The target was a secretion system C-terminal sorting domain-containing protein from Cesiribacter andamanensis, possibly a single domain of it. The binder was an antibody Fv.

Target sequence: MSVFPNPADGELNIEIDETTLKVKDGLLAGFEIHLYNNSNELVYSKKEVRNKLTIPVKQLPNGIYHLHFLHPTGSQVRHVIIQH

Starting design: VH: QVQLVQSGAEVKKPGASVKVSCKASGYTFDDYIISWVRQAPGQGIEWMGWIDPEDGFRNYAQKVQGRVTMTTDRSTSTAYMDLRSLRSDDTAVYYCARQIRYSFSSYYYDGFFDVWGQGTTVTVSS VL: DVVMTQSPLSLPVTLGQPASISCRSSQSLLDVDGDNELNWFQQRPGQSPRRLIYKASNRASGVPDRFSGSGSGTDFTLKISRVEAEDVGFYYCMQNFDPNYTFGGGTKVEIK

The two are predicted to dock like this:
Amino acid sequence: MSVFPNPADGELNIEIDETTLKVKDGLLAGFEIHLYNNSNELVYSKKEVRNKLTIPVKQLPNGIYHLHFLHPTGSQVRHVIIQH
Amino acid sequence: QVQLVQSGAEVKKPGASVKVSCKASGYTFDDYIISWVRQAPGQGIEWMGWIDPEDGFRNYAQKVQGRVTMTTDRSTSTAYMDLRSLRSDDTAVYYCARQIRYSFSSYYYDGFFDVWGQGTTVTVSS
Amino acid sequence: DVVMTQSPLSLPVTLGQPASISCRSSQSLLDVDGDNELNWFQQRPGQSPRRLIYKASNRASGVPDRFSGSGSGTDFTLKISRVEAEDVGFYYCMQNFDPNYTFGGGTKVEIK
């Protein structure tokens, strides 16, 4: 999973390797993105099926955030800096 | 048998705090999120937030943001809800409920609020 | 916040007759997987809530066949095909589409 720009100002872009999105028998499954603030509190959530997603972050305070990718085959975490 | 057992009833004064416990048994505690809801006397149900025992991440309802802290003790399979600066309108039965971590259904069975605790009555009066 | 509106607020029914409870959401609950993130709960007098229906139309384990859910998007219905004495209590819809979960105001089912 690629997350950019980092630091982010207006938007955060997420690109996921399409092979990561496949489940058994080559079927695609939906995934979920959670964005947590530095106090580990959820501030954004989105379900998606495509390998690219843009998150609007202009309204979020400056700081360090935890981006979680949730999928049946596993999860990934990235640290993201939001700076306006 | 999957079970959530909550701590006993509490009587508090305005401005105090209350900490309700929810002990899980019959499943792997780290595999499920614990949600907290409440129900004031003669009222509907209000969601307060959840905590993921795996990593301690939380999602709080905006109405209680800043007054609530949810924690877990993985060694005892117990979730806690701490509500501070109590007011008379915090008088309610507080429930814990188990939920799945993922919210899509085409791949997983749905375990969303599939098991509930017995409830804990919290009374806030002068 | 997603506002959940239930009707009726009170539903007196005759034993053995059908009952129908409506739930409307202020926005669509249809997710990217094509599922509606809508649940129905039953709360009998003096008891904890129990889940009846998940994803708008799927009966939870151990729920009798007389309970069914239907609807999509913003309009949902819980039906009891033949009301029994044990069905007395409150019924709540709940959405988990938005991260801030919200319940309907509840419908009281009682035997007349």

The site was a face of strands, carrying Tyr36, Lys47, His66, His68 and Leu70, bordered by loops around Gly30, Asn40 and Pro72. Antibody residues are prefixed H: (heavy) or L: (light) and numbered sequentially along each chain; unprefixed residues belong to the target.

All structures were computed, and each effect came from comparing predicted interfaces rather than from measurement. Every step was judged against the baseline, the best design up to that point.

## Step 1: L:Asp33→Phe

L:Asp33→Phe made the antibody a far worse binder in the prediction. This CDR-L1 aspartate had only grazed Gly30 and Val49. The variant could not be placed reliably on the target, and so slight an original contact did not explain the loss.

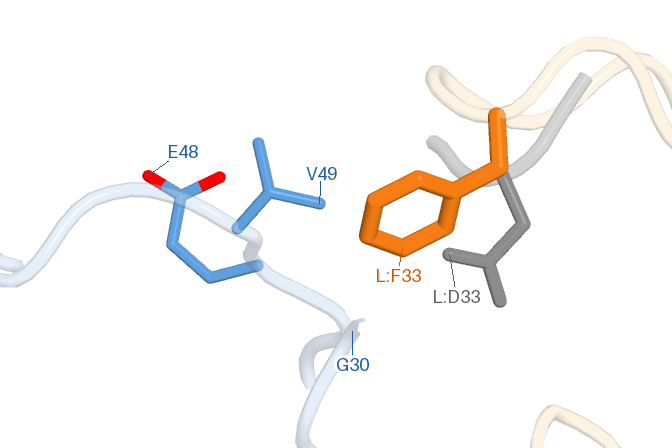
L:Asp33→Phe overlaid on the earlier pose near Gly30, Glu48 and Val49, with the old side chain gray, the new one orange and target residues blue. Throughout, dashed lines are the polar contacts of just the one model drawn; some don't hold up in repeat predictions, and the text doesn't count them.

## Step 2: H:Arg58→Lys

For H:Arg58→Lys, the predicted outcome was a large loss of affinity. In CDR-H2, the arginine had hydrogen-bonded to the Ser39 backbone, while its own backbone paired with those of Asn40 and Leu42. The lysine variant had no dependable pose. Since the charge was preserved, arginine's reach or its broad guanidinium group may have mattered.

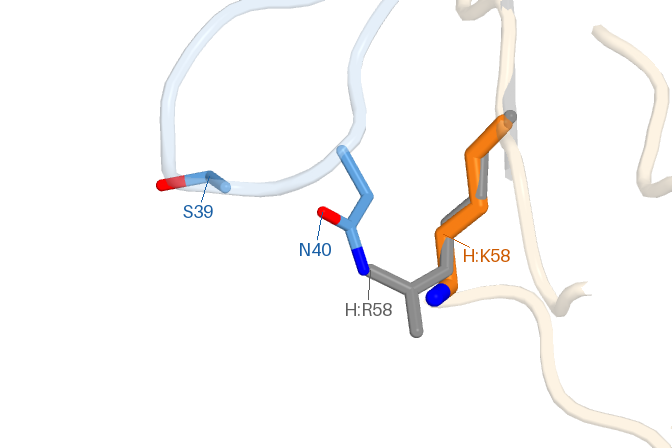
H:Arg58→Lys overlaid on the earlier pose beside Ser39 and Asn40.

## Step 3: H:Phe57→Val

In the modelled complex, H:Phe57→Val bound far less favorably than the baseline. The CDR-H2 phenylalanine had rested against Tyr36, Asn40, His66 and His68. With valine, the binding position became uncertain. A short, branched side chain probably could not span this patch.

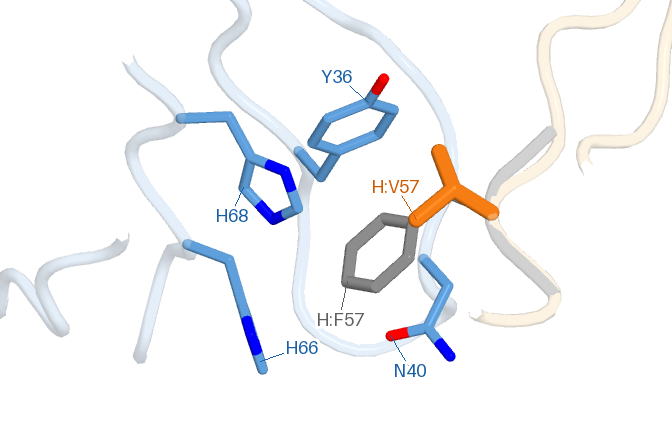
H:Phe57→Val overlaid on the earlier pose among Tyr36, Asn40, His66 and His68.

## Step 4: H:Phe57→Met

With H:Phe57→Met, the baseline was outperformed by a wide margin in predicted binding. Methionine met the same residues as phenylalanine, so its long, flexible, nonpolar chain perhaps fitted them more comfortably than a rigid ring.

CDR-H3 contacts also shifted. H:Arg101 reached Leu70, and H:Phe104 gained a backbone hydrogen bond to Glu32 and contact with Val49. Meanwhile H:Tyr107 left Pro72 and L:Pro99 left Ser45. H:Met57 was carried forward.

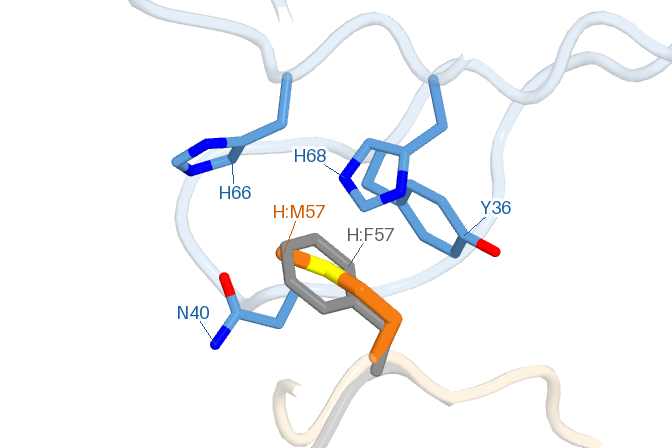
H:Phe57→Met with Tyr36, Asn40, His66 and His68.

## Step 5: H:Tyr102→Leu/L:Glu37→Gln

H:Tyr102→Leu/L:Glu37→Gln worsened predicted binding. The CDR-H3 tyrosine had hydrogen-bonded to the Gly30 backbone and lain against Gly30, Leu70, His71 and Pro72; leucine touched only His34 and Leu70. In CDR-L1, the glutamate's salt bridge to Lys47 dwindled to a faint contact with neutral glutamine.

L:Asp33 picked up a salt bridge to Lys47 and a hydrogen bond to the Gly30 backbone, apparently without compensating. Either mutation, or both, could have caused the loss.

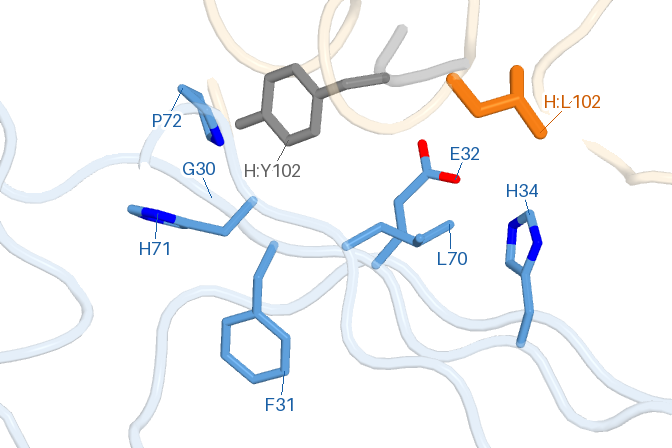
H:Tyr102→Leu with Gly30, His34, Leu70, His71 and Pro72.

## Step 6: H:Tyr107→Glu

The prediction for H:Tyr107→Glu was a steep drop in affinity. This CDR-H3 tyrosine had no consistent target contact in the baseline, yet replacing it left the complex poorly defined. The contacts gave no explanation, though the ring may have supported the loop's shape.

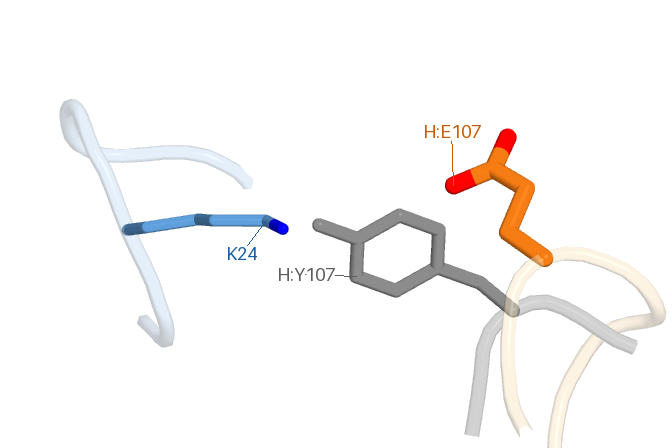
H:Tyr107→Glu overlaid on the earlier pose, with Lys24 drawn.

## Step 7: L:Asp33→Phe

Modelled on the baseline containing H:Met57, L:Asp33→Phe bound less favorably. Where aspartate had brushed Val49, phenylalanine settled against Gly30, Lys47 and Val49. However, H:Tyr102 lost its hydrogen bond to Gly30 and its contact with His71, and H:Arg101 left Leu70. The ring seemed to gain its contacts at the expense of CDR-H3.

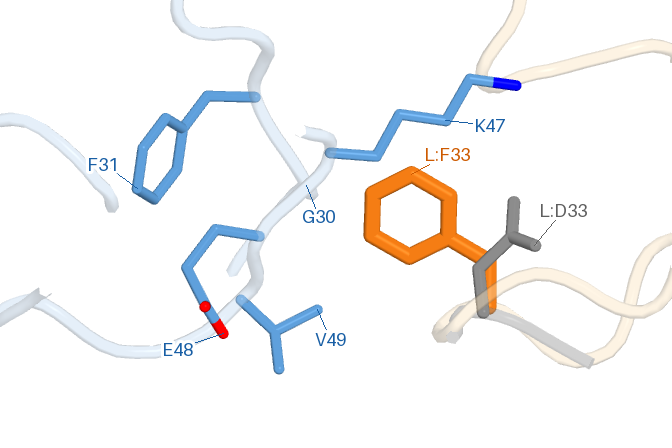
L:Asp33→Phe with Gly30, Lys47 and Val49.

## Step 8: H:Asp55→Phe

Once H:Asp55→Phe was introduced, the baseline was surpassed in predicted affinity. The CDR-H2 aspartate had scarcely reached His68, whereas phenylalanine lay against it. An aromatic ring plausibly covered the histidine better than a small carboxylate that favors water. The gain came even though H:Arg58 lost contact with Glu41 and H:Phe104 gave up Val49 and its backbone bond to Glu32. H:Phe55 joined the baseline.

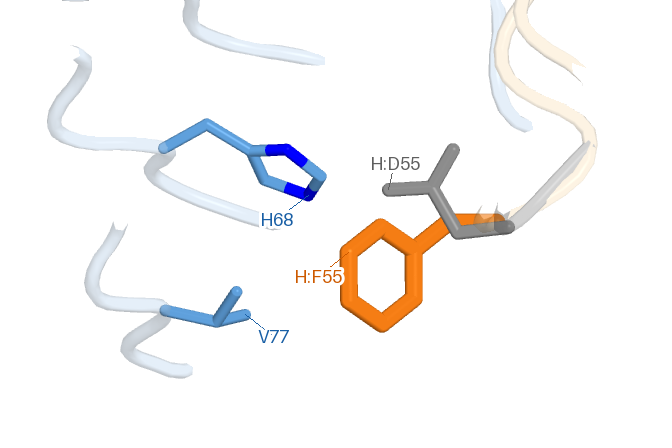
H:Asp55→Phe with His68 and Val77.

## Step 9: H:Tyr102→Phe

H:Tyr102→Phe made the antibody a weaker predicted binder. The ring stayed against Leu70, His71 and Pro72 and touched Phe31 and Glu32, but the hydrogen bond to the Gly30 backbone disappeared, as did that between H:Ser103 and Glu32. Because only a hydroxyl had been removed, that group likely anchored the loop.

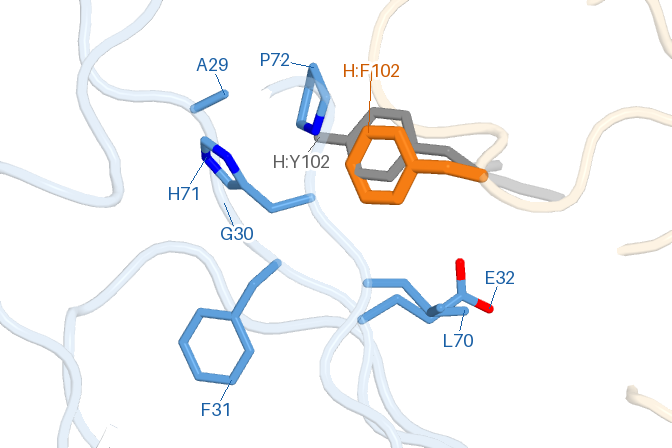
H:Tyr102→Phe with Gly30, Phe31, Glu32, Leu70, His71 and Pro72.

## Step 10: L:Pro99→Arg

For L:Pro99→Arg, the predicted outcome was essentially unchanged affinity. The CDR-L3 proline had touched Leu42; arginine lay along Leu42 and Val43 and hydrogen-bonded to their backbones. The cost of ordering a flexible side chain and stripping its water may have cancelled these gains. The baseline kept proline.

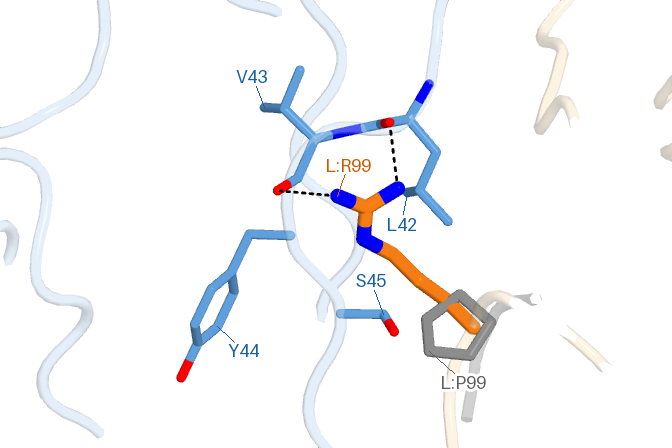
L:Pro99→Arg beside Leu42, Val43, Tyr44 and Ser45.

## Step 11: H:Met57→Arg

In the computed complex, H:Met57→Arg bound less favorably than the baseline. Arginine kept contact with Tyr36 and His68 and formed hydrogen bonds to Asn40 and His68, but lost His66. H:Phe55 also gained a backbone hydrogen bond to Asn40. Taken with the valine and phenylalanine results, this suggested that the patch preferred a long, pliable side chain without charge.

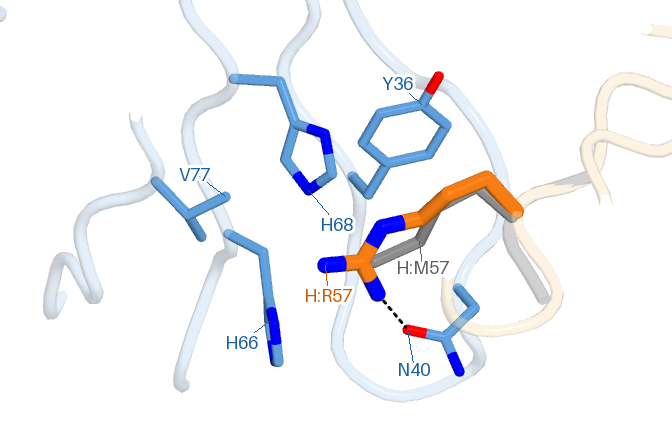
H:Met57→Arg with Tyr36, Asn40, His66 and His68.

## Step 12: L:Glu37→Lys

Against L:Glu37→Lys, the baseline remained the better predicted binder. The mutation replaced the salt bridge to Lys47 with a positive charge close to it. Nearby L:Lys55 no longer sat close to Lys47, but lost attraction and new repulsion at position 37 probably outweighed that relief.

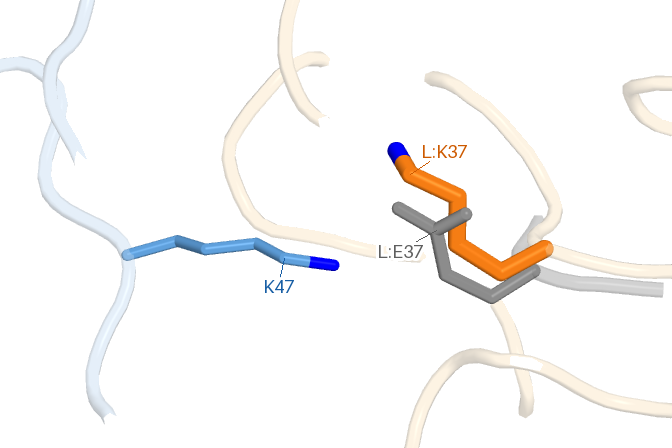
L:Glu37→Lys with Lys47.

## Step 13: H:Tyr102→Ile

H:Tyr102→Ile reduced predicted binding. Isoleucine retained Leu70, His71 and Pro72 but neither touched nor hydrogen-bonded to Gly30. H:Phe104 also lost Glu32, and H:Tyr108 lost Pro72. As with phenylalanine, nonpolar contact alone appeared insufficient.

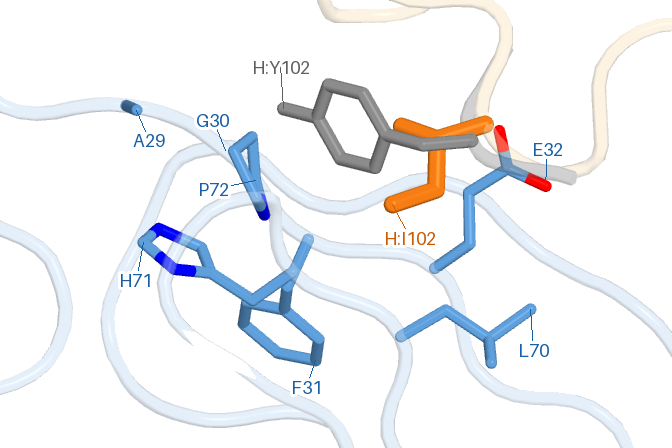
H:Tyr102→Ile with Gly30, Leu70, His71 and Pro72.

## Step 14: H:Phe55→Glu

The expected result of H:Phe55→Glu was a large loss of affinity. The ring's contact with His68 vanished, leaving a hydrogen bond from the glutamate's backbone to Asn40. New contacts from H:Arg58 to Ser39 and Glu41, and from H:Phe104 to Glu48, did not offset this. Both acidic residues had now trailed phenylalanine, consistent with a preference for a nonpolar surface here.

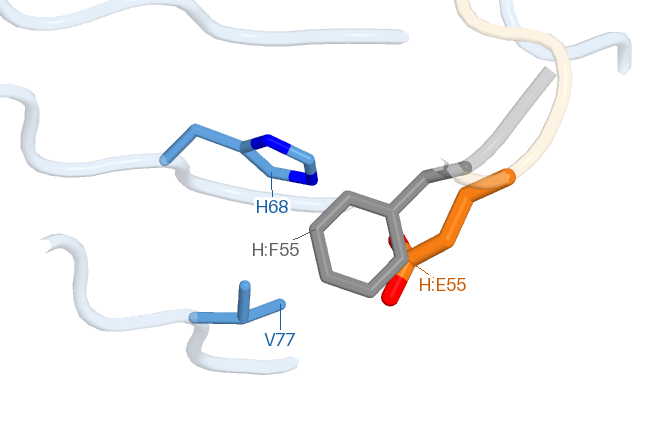
H:Phe55→Glu with His68 and Val77.

## Step 15: H:Tyr102→Leu

Modelled as a single mutation, H:Tyr102→Leu bound less favorably than the baseline. Leucine touched Glu32, Leu70, His71 and Pro72 but, like phenylalanine and isoleucine, could not make the hydrogen bond to Gly30. Leucine might therefore have accounted for the loss in step 5, leaving the effect of L:Glu37→Gln unresolved.

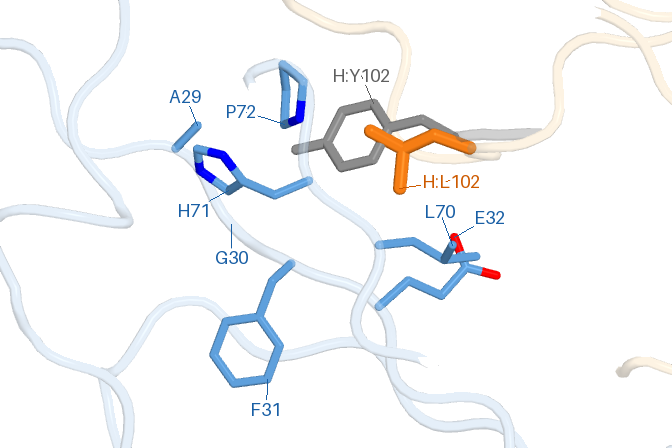
H:Tyr102→Leu with Gly30, Glu32, Leu70, His71 and Pro72.

## Step 16: H:Ile33→Tyr/L:Pro99→Arg

With H:Ile33→Tyr/L:Pro99→Arg, the baseline was outperformed in predicted binding. In CDR-H1, isoleucine had made no lasting target contact, whereas the larger tyrosine reached His34. L:Arg99 extended proline's contact with Leu42 to Val43, without the hydrogen bonds of step 10.

Arginine alone had been neutral on this same baseline, which pointed to the tyrosine or to the pairing; tyrosine was never tried alone. Both mutations were kept.

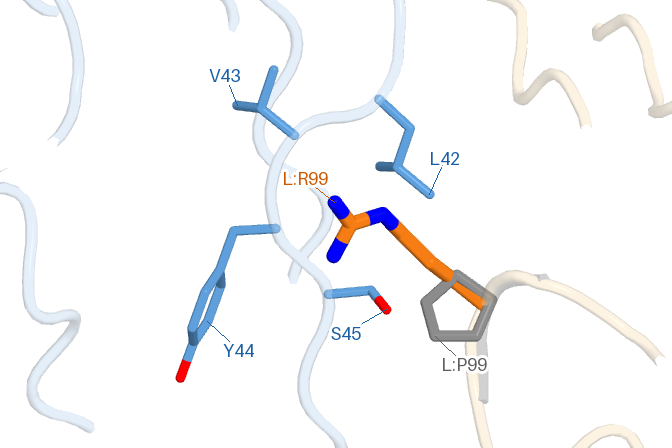
L:Pro99→Arg, from the double mutant, beside Leu42, Val43, Tyr44 and Ser45.

## The resulting design

The best design overall carried H:Ile33→Tyr/H:Asp55→Phe/H:Phe57→Met/L:Pro99→Arg. It was predicted to bind far better than the start, with a confidently modelled interface.

Final design: VH: QVQLVQSGAEVKKPGASVKVSCKASGYTFDDYYISWVRQAPGQGIEWMGWIDPEFGMRNYAQKVQGRVTMTTDRSTSTAYMDLRSLRSDDTAVYYCARQIRYSFSSYYYDGFFDVWGQGTTVTVSS VL: DVVMTQSPLSLPVTLGQPASISCRSSQSLLDVDGDNELNWFQQRPGQSPRRLIYKASNRASGVPDRFSGSGSGTDFTLKISRVEAEDVGFYYCMQNFDRNYTFGGGTKVEIK

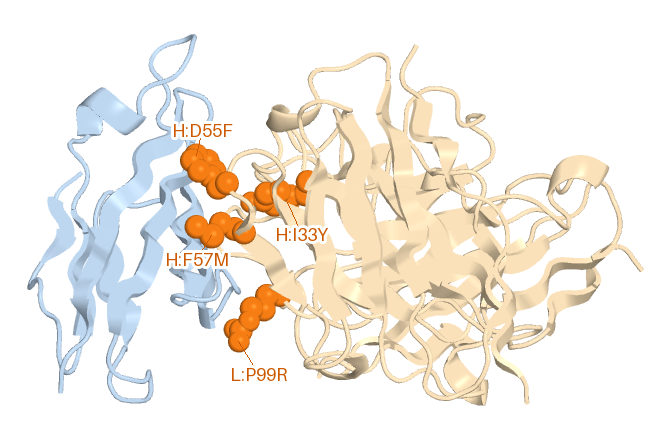
The whole final complex, with the target pale blue, the binder pale orange and side chains that differ from the start as orange spheres.

## What the predictions favored

On the strand face, the predictions favored uncharged side chains with enough reach: flexible methionine at H:57 across Tyr36, Asn40, His66 and His68, and phenylalanine at H:55 over His68 and Val77. Tyrosine at H:33 against His34 was favored alongside L:Arg99, with H:Trp50 covering His34, Tyr36 and Leu42.

Around that face, they favored specific polar partners. These were tyrosine at H:102, bonding to the Gly30 backbone while lying against Leu70, His71 and Pro72; arginine at H:58, whose backbone paired with Asn40 and Leu42; and negative charge facing Lys47, supplied by L:Glu37 and L:Asp31.

The changes to avoid were a short or positively charged residue at H:57, an acid at H:55, a purely nonpolar residue at H:102 and a positive charge at L:37. Lysine at H:58, glutamate at H:107 and phenylalanine at L:33 were also disfavored. Added contacts counted for little in the predictions when they came at the cost of these existing interactions.